Client: I'm working on a 65-residue minibinder against ribosome maturation factor RimM from Chromatiales, a protein that helps the small ribosomal subunit mature. The target sequence may be only one domain of it. I want to go through changes one step at a time, each made on the best design so far, which I'll call the parent.
Target: MTASTGPVDPVVIAQLGRPYGIKGWVWLQVFTRPVDNIKRYREVYLRDDRGQARPARIEKLTVHPKGVTAKFAGVEDRTAVEQLGRAEIVVGRDALPPTGPEEYYWRDLIGCEVVHVSGQTLGQVRDMLETGANDVLVVDGDRERLIPFLPDDVIRGVDLDARRIEVDWDPEF
Starting binder: SPELERRLERIGRYIRRNPLKGGLSLRELVQLAADEFFERYGKDDAAEIQKRLIQIASEIVREQQ

Predicted structure:
């Protein structure tokens, strides 16, 4: 019996939701952007609420107007889906598409402390907003701020280990 | 560019003259501004436009307080 091993430097790309039908399909909450980039991932891990990750393979994935459903190899009926619970779909960072260093997944940014380059704390990232251009940080501090996620302009540094984002964005906005 | 500044000024006036703006959140004001700007002028240079529209909407919110 081999021990379960997770990926190196794991990144959560989705979370399982409710069963869809009776033949092993499941709804996904998808964290990739654009949403259909999730289609690129086949060999993944399912990580349970205790942090145990097991290899899994996505056989089929369908993007609907109301959401995304997936079919995992070996998960053939509703009971099998229910046994997966609300597992997270994770991949190693090396499995992510070739992207610049400024590309981050929304789930990684939510909860980060936002600090102005002067040292002033502006609050924590509560949410992300899509406005038709770039993503925007919704920062919850003494008041709500919208800070555009523009690397090398507004965003001066992202330290996911420290859970901190440094911004050059006038605190008055 | 002078053209961009004129367009941004027009959008700012459009938002400030909206009778319902006092009931709109910052997010809603930014969306209103972006929808109107992009409808009028297209989406070229969208990242810089977004940045500027957030700043304008933020100023409008502060003016009401």
How does the starting design sit?

Consultant: Helices 2 and 3 of the binder do the work. On helix 2, L26 and V30 rest against the target's L146, a strand residue. Between them R27 forms salt bridges with the target's D127 and E144 and lies along its L129, V138 and L146, although the target's R126, another positive charge, is close by. On helix 3, I54 covers the target's V136, L146, P148 and W169, while K51 pairs with its D153. Further along, Q55, S58 and E59 meet the target's F173, and R62 pairs with its E172. Keep one thing in mind throughout: the structures and every effect on binding come from a structure prediction model, not from a laboratory test.

Client: Then the first step, Q50Y. Q50 is on helix 3, where it H-bonds to the target's T131 and to the backbone of its N134, and also touches A133 and N134. Say whether Q50Y raises binding.

Consultant: It does, by the prediction, and plainly. Y50 is modelled against the target's T131, without the H-bonds Q50 had. The listed contacts shrink, so they don't explain the gain; the larger, aromatic side chain may suit this mixed surface better. Q50Y is carried forward as the new parent.

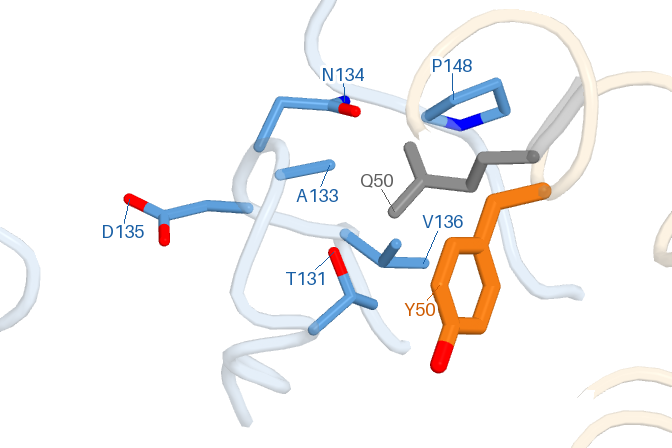
Close-up of Q50Y, with the old side chain in gray, the new one in orange and the target's T131, A133, N134, D135, V136 and P148 in blue. Only one of the repeated predictions is pictured each time, with dashes for its possible hydrogen bonds; the text follows the consensus of the predictions, so the two can differ.

Client: On that parent, D45T. D45 is in the loop before helix 3 and has no steady contact with the target. Does the D45T variant represent an improvement in binding to the target?

Consultant: No, a large predicted regression, so the parent stays Q50Y. T45 doesn't touch the target either. Elsewhere, the binder's F38 gains the target's G132 and A133, and A47 gains L150, while R27 loses L129, K51 loses P148 and I54 loses V136. That is a mixed exchange, and it doesn't account for so large a drop. What is certain is that the change removes a negative charge.

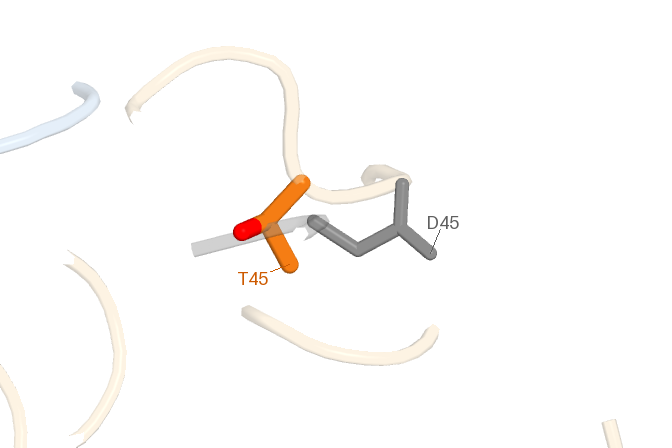
Close-up of D45T, with no target residue close enough to be drawn.

Client: Next, R27M, on the same parent. R27 is the helix 2 arginine that pairs with the target's D127 and E144 and lies over L129, V138 and L146. Would ordering R27M give me a better binder than I have now?

Consultant: No, a far worse binder is predicted. The model can't place this variant reliably, so there are no new contacts to read. The likely reason is charge: methionine can cover a greasy surface, but it can't pair with two acids.

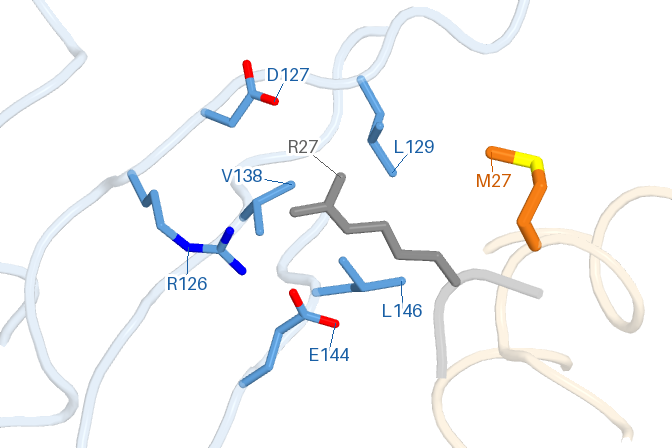
Close-up of R27M, the variant laid onto the earlier design's pose, with the target's R126, D127, L129, V138, E144 and L146.

Client: Still on Q50Y, take K51H. In this parent, K51 on helix 3 touches the target's P148, L150, V154 and W169 and forms a salt bridge with its D153. Say whether K51H raises binding.

Consultant: It doesn't; predicted binding is lower, and the parent is unchanged. The binder shifts on the target, and H51 ends up against W169 and F173. Helix 2 gains some contacts: Q31 reaches the target's L129 and the backbone of E130, and A34 reaches T131. In return, R27 loses L146 and Y50 loses T131. The binder's E48 also moves away from D153, a like charge. The lost salt bridge is the likeliest cost, since histidine is mostly uncharged at neutral pH.

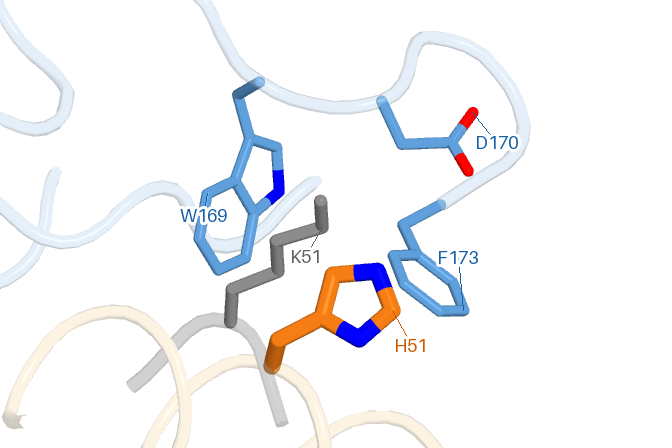
Close-up of K51H, the old binder laid onto the new pose, with the target's W169, D170 and F173.

Client: Back to position 27, with R27L. The arginine's contacts are as before: the acids D127 and E144, plus the target's L129, V138 and L146. Does the R27L variant represent an improvement in binding to the target?

Consultant: No, a regression, and the model predicts a large one. Again the variant has no dependable placement. Leucine, like methionine, is nonpolar and leaves both of the target's acids without a partner, which is the probable reason. Q50Y remains the parent.

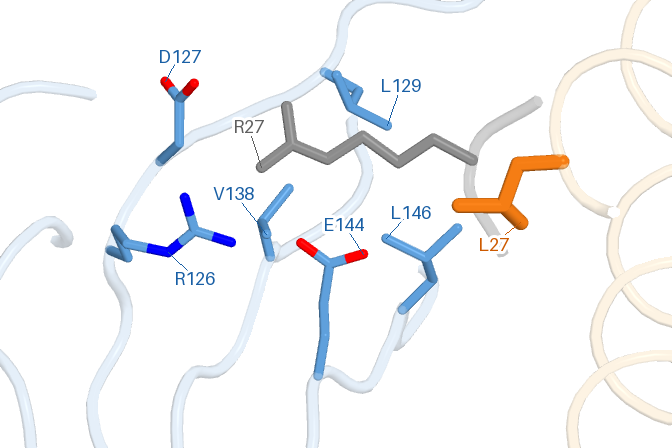
Close-up of R27L, the variant laid onto the earlier design's pose, with the target's R126, D127, L129, V138, E144 and L146.

Client: What about the tyrosine already carried forward? Y50E would replace the side chain that rests on the target's T131. Would ordering Y50E give me a better binder than I have now?

Consultant: No, a far worse binder by the prediction. The model gives no trustworthy position for E50, so its contacts stay unknown. The change gives up an aromatic ring for a negative charge, and that loss of aromatic surface is the likely problem. The parent keeps Y50.

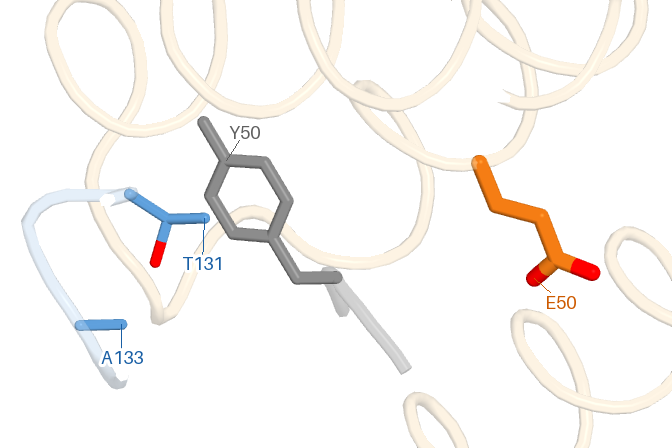
Close-up of Y50E, the variant laid onto the earlier design's pose, with the target's T131 and A133.

Client: Now two changes at once on that parent, R27L/K51H. R27 holds the target's D127 and E144; K51 holds its D153 and touches P148, L150, V154 and W169. Say whether R27L/K51H raises binding.

Consultant: It doesn't; it is predicted to lower it by a wide margin. Neither new side chain can be placed with any certainty. Each change also lowers predicted binding on its own, R27L severely and K51H less so. Together they remove positive charge from two places that face target acids, a reasonable explanation for the failure. The parent is still Q50Y.

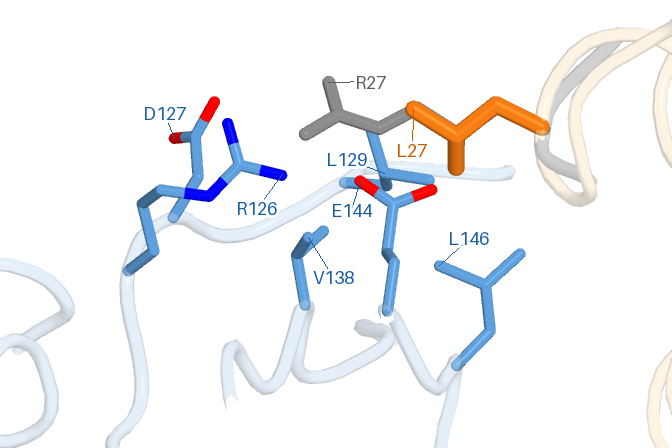
Close-up of R27L from the R27L/K51H step, the variant laid onto the earlier design's pose, with the target's R126, D127, L129, V138, E144 and L146.

Client: A subtler one, then: I54V. I54 is on helix 3, against the target's V136, L146, P148 and W169. Does the I54V variant represent an improvement in binding to the target?

Consultant: No, a regression, and a large one in the model. V54 keeps the target's L146 and W169 but no longer reaches V136 or P148. Valine is just as greasy but smaller, so it probably fills this hydrophobic patch less well. The parent doesn't change.

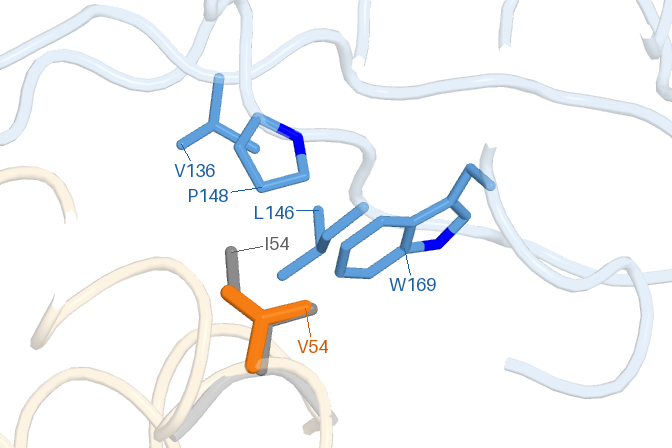
Close-up of I54V, with the target's V136, L146, P148 and W169.

Client: Another pair on the Q50Y parent: R27M/A46F. R27 makes its usual salt bridges to the target's D127 and E144, and A46, in the loop before helix 3, only grazes the target's A133. Would ordering R27M/A46F give me a better binder than I have now?

Consultant: No, a much worse binder is expected. The model settles on no reliable position for M27 or F46. R27M alone already costs a great deal, probably through the lost charge pairing. A46F is not tried alone, so its share is unknown. Neither change is kept.

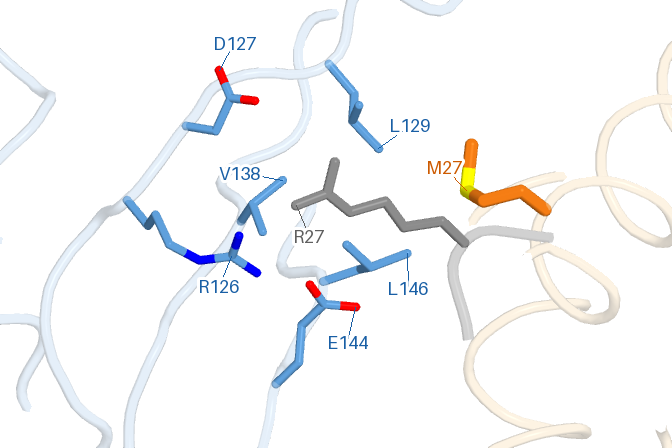
Close-up of R27M from the R27M/A46F step, the variant laid onto the earlier design's pose, with the target's R126, D127, L129, V138, E144 and L146.

Client: L26V on the same parent. L26 is on helix 2, against the target's L146. Say whether L26V raises binding.

Consultant: It doesn't; predicted binding is lower, though the drop is not among the severe ones. V26 still meets the target's L146, but its neighbor R27 loses the salt bridge with D127. The smaller side chain may support this part of the interface less well. L26 stays in the parent.

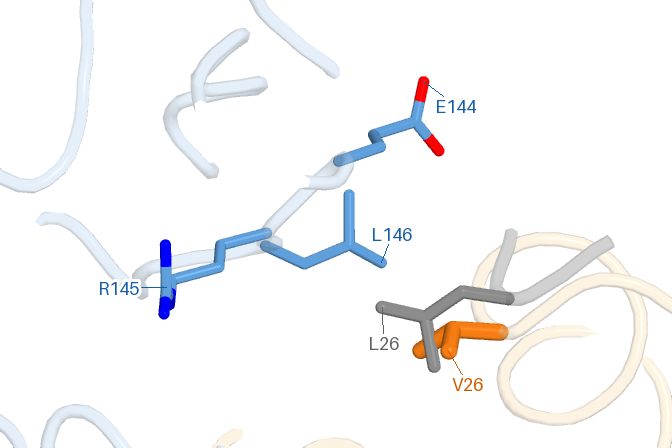
Close-up of L26V, with the target's E144, R145 and L146.

Client: Near the end of helix 3, R62Y. In the current parent, R62 H-bonds to the backbone of the target's E172. Does the R62Y variant represent an improvement in binding to the target?

Consultant: No; predicted binding is neither better nor worse. Y62 turns to other neighbors, touching the target's R143 and H-bonding to the backbone of its E144. One polar contact replaces another, which may be why little changes. With no gain, R62 is kept.

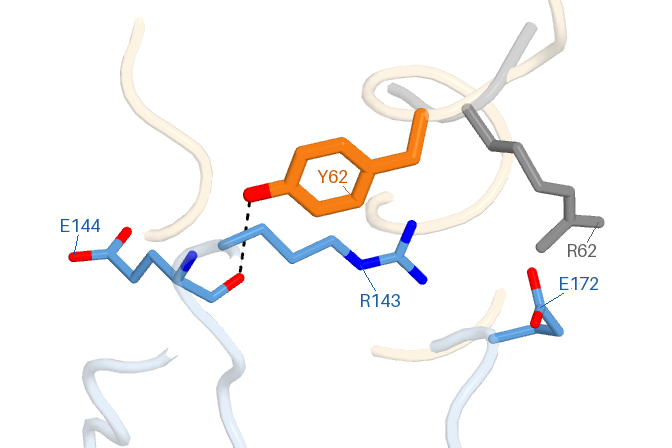
Close-up of R62Y, with the target's R143, E144 and E172.

Client: Next is D35K, again on the Q50Y parent. D35 is on helix 2 and has no steady contact with the target. Would ordering D35K give me a better binder than I have now?

Consultant: Yes, a better binder, as predicted. K35 touches the target's E130 and T131 and forms a salt bridge with E130. The pose shifts too: Q31 now H-bonds to the backbone of the target's E130, A34 meets T131 and F38 meets A133. K51 gives up P148 and L150, and E48 is no longer near D153. A positive charge facing the acidic E130 is the likely benefit. The parent becomes Q50Y/D35K.

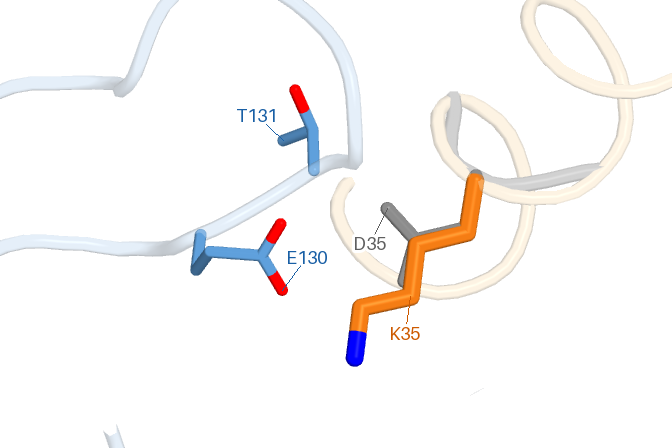
Close-up of D35K, the old binder laid onto the new pose, with the target's E130 and T131.

Client: With the pose changed, I'd like to revisit D45T on the new parent. D45 still has no steady contact with the target. Say whether D45T raises binding.

Consultant: It doesn't; it lowers predicted binding by a large amount, as it did on the earlier parent. This time the model can't settle where the variant sits. Since D45 touches nothing steadily, contacts don't explain the loss. The repeat does suggest that the aspartate matters in some way the contacts don't show. The parent stays Q50Y/D35K.

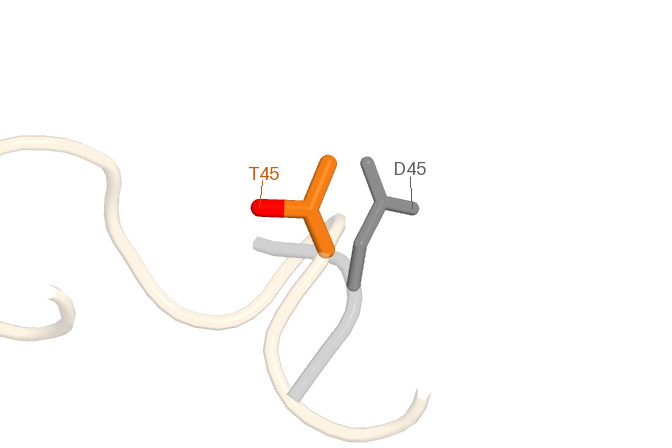
Close-up of D45T on the later parent, with no target residue close enough to be drawn.

Client: Next door, A46N. In this parent, A46 rests against the target's L150. Does the A46N variant represent an improvement in binding to the target?

Consultant: No, a regression, and the predicted loss is large. The binder shifts, and N46 has only a marginal contact with the target's A133. K51 regains L150 and its salt bridge with D153, but E48 returns to the neighborhood of that same acid. On helix 2, R27 loses L146, Q31 loses the backbone of E130 and A34 loses T131. Those helix 2 losses may be what costs it. A46N is not carried forward.

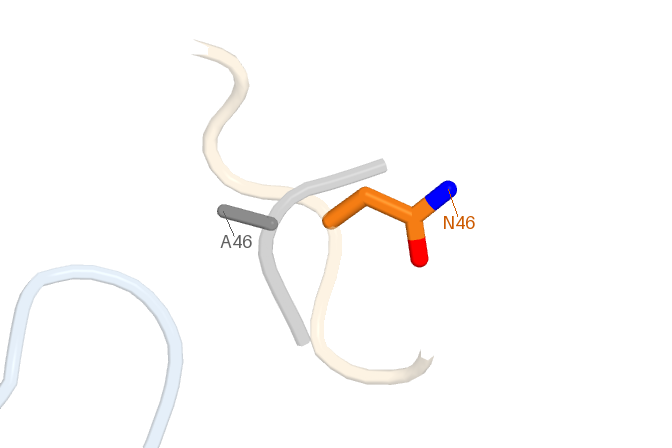
Close-up of A46N, the old binder laid onto the new pose, with no target residue close enough to be drawn.

Client: Then A46N with a partner, R7N/A46N, on Q50Y/D35K. R7 is on helix 1 and has no steady contact with the target; A46 rests against the target's L150. Would ordering R7N/A46N give me a better binder than I have now?

Consultant: Yes, a far better binder, according to the model. N7 still touches nothing on the target, and N46 only skims L150. Around them, F38 gains the target's T131 and D45 gains A133, while K43 trades A133 for G132. Y50 loses its contact and H-bond with T131. These modest exchanges don't explain so large a gain. A46N alone scores far worse and R7N is not tried alone, so the credit belongs to the pair. The parent is now Q50Y/D35K/R7N/A46N.

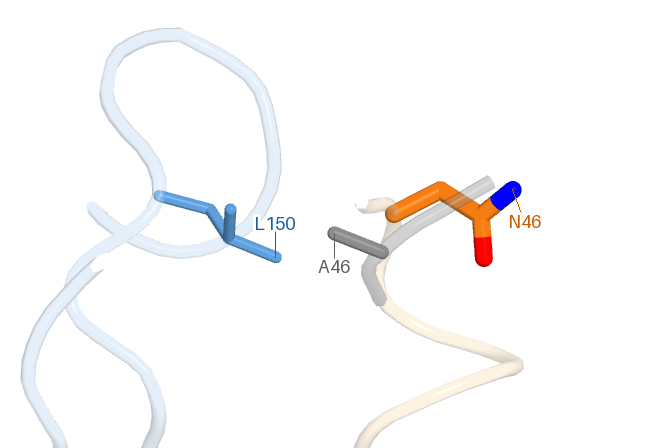
Close-up of A46N from the R7N/A46N step, with the target's L150.

Client: On that parent, Q31E/K35I. On helix 2, Q31 H-bonds to the backbone of the target's E130, and K35 touches E130 and T131. Say whether Q31E/K35I raises binding.

Consultant: It doesn't; the model predicts much weaker binding. Neither new side chain has a position worth trusting. Beside the target's acidic E130, one change adds a negative charge and the other removes a positive one, so charge is the likely trouble. Neither is tried separately, so the blame can't be divided. The parent keeps Q31 and K35.

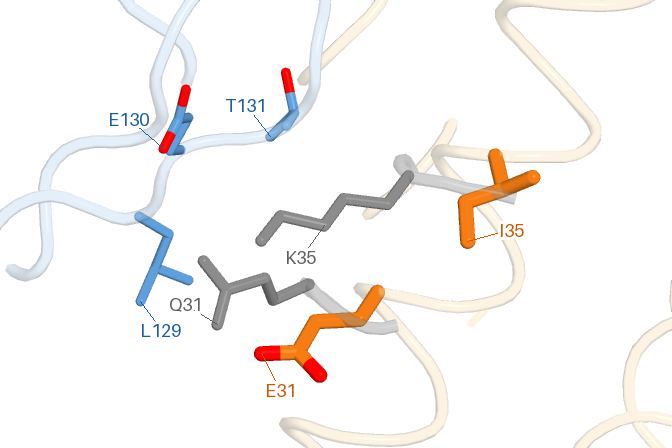
Close-up of Q31E/K35I, the variant laid onto the earlier design's pose, with the target's L129, E130 and T131.

Client: V30I, same parent. V30 is on helix 2, against the target's L146. Does the V30I variant represent an improvement in binding to the target?

Consultant: No, a predicted regression, plain rather than large. I30 has only a slight contact with the target's L146, and L26 loses that residue altogether. Q31 gains L129, and the backbone of K35 gains an H-bond with the backbone of T131, but that doesn't make up for it. The extra bulk may simply not fit here. V30 stays.

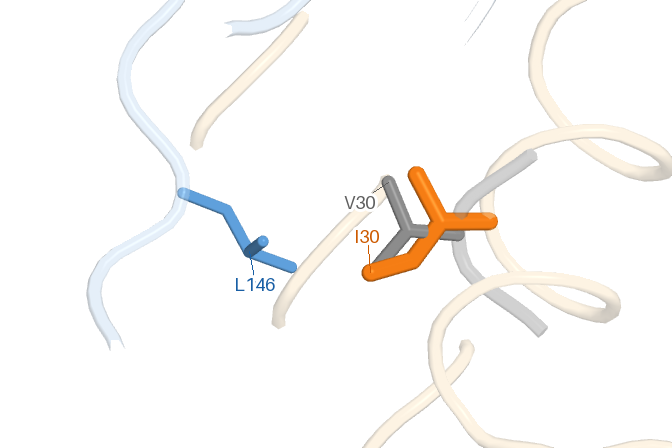
Close-up of V30I, with the target's L146.

Client: And K51D, on the same parent. K51 now rests against the target's W169 and F173. Would ordering K51D give me a better binder than I have now?

Consultant: No, a far worse binder is predicted. The model finds no dependable placement for D51. The change reverses the charge at a position where lysine paired with the target's D153 in earlier poses, and that reversal is the likely reason. K51 is retained.

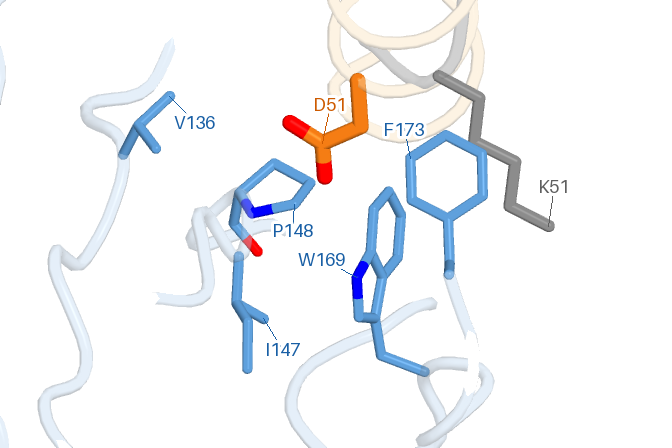
Close-up of K51D, the variant laid onto the earlier design's pose, with the target's V136, I147, P148, W169 and F173.

Client: So which design comes out on top?

Consultant: The parent as it stands, Q50Y/D35K/R7N/A46N, predicted to bind far better than the starting design.
Final binder: SPELERNLERIGRYIRRNPLKGGLSLRELVQLAAKEFFERYGKDDNAEIYKRLIQIASEIVREQQ

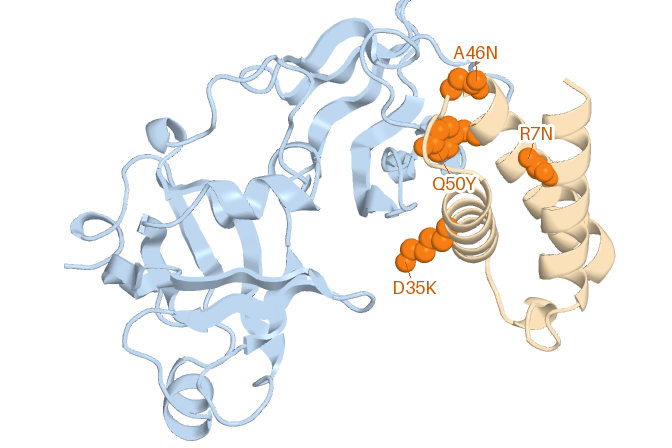
The whole final complex, with the target in pale blue, the binder in pale orange and the side chains that differ from the start as orange spheres.

Client: What does this target want from a binder?

Consultant: The predictions favor positive charge on helix 2, facing the target's acids. R27 pairs with D127 and E144, and neither methionine nor leucine replaces it. K35, near E130, does better than aspartate; isoleucine there fails, but only alongside Q31E. Around the target's L146, they favor greasy side chains of the right size: L26 and I54 lose when trimmed to valine, and V30 loses when enlarged to isoleucine.

On helix 3, position 50 favors tyrosine over glutamine, and glutamate does badly. In the final pose, Y50 H-bonds to the backbone of the target's N134 and covers V136, P148 and L150. Position 51 favors lysine over histidine or aspartate, even though its salt bridge with D153 is absent from the final pose.

In the loop, D45 is best left alone. Replacing it with threonine fails on two parents, and in the final pose it H-bonds to the target's N134. Position 46 stays unsettled, because asparagine helps only together with R7N. Position 62 looks tolerant, with arginine and tyrosine about equal. Above all, avoid stripping positive charge from helix 2 or placing negative charge at positions 50 and 51.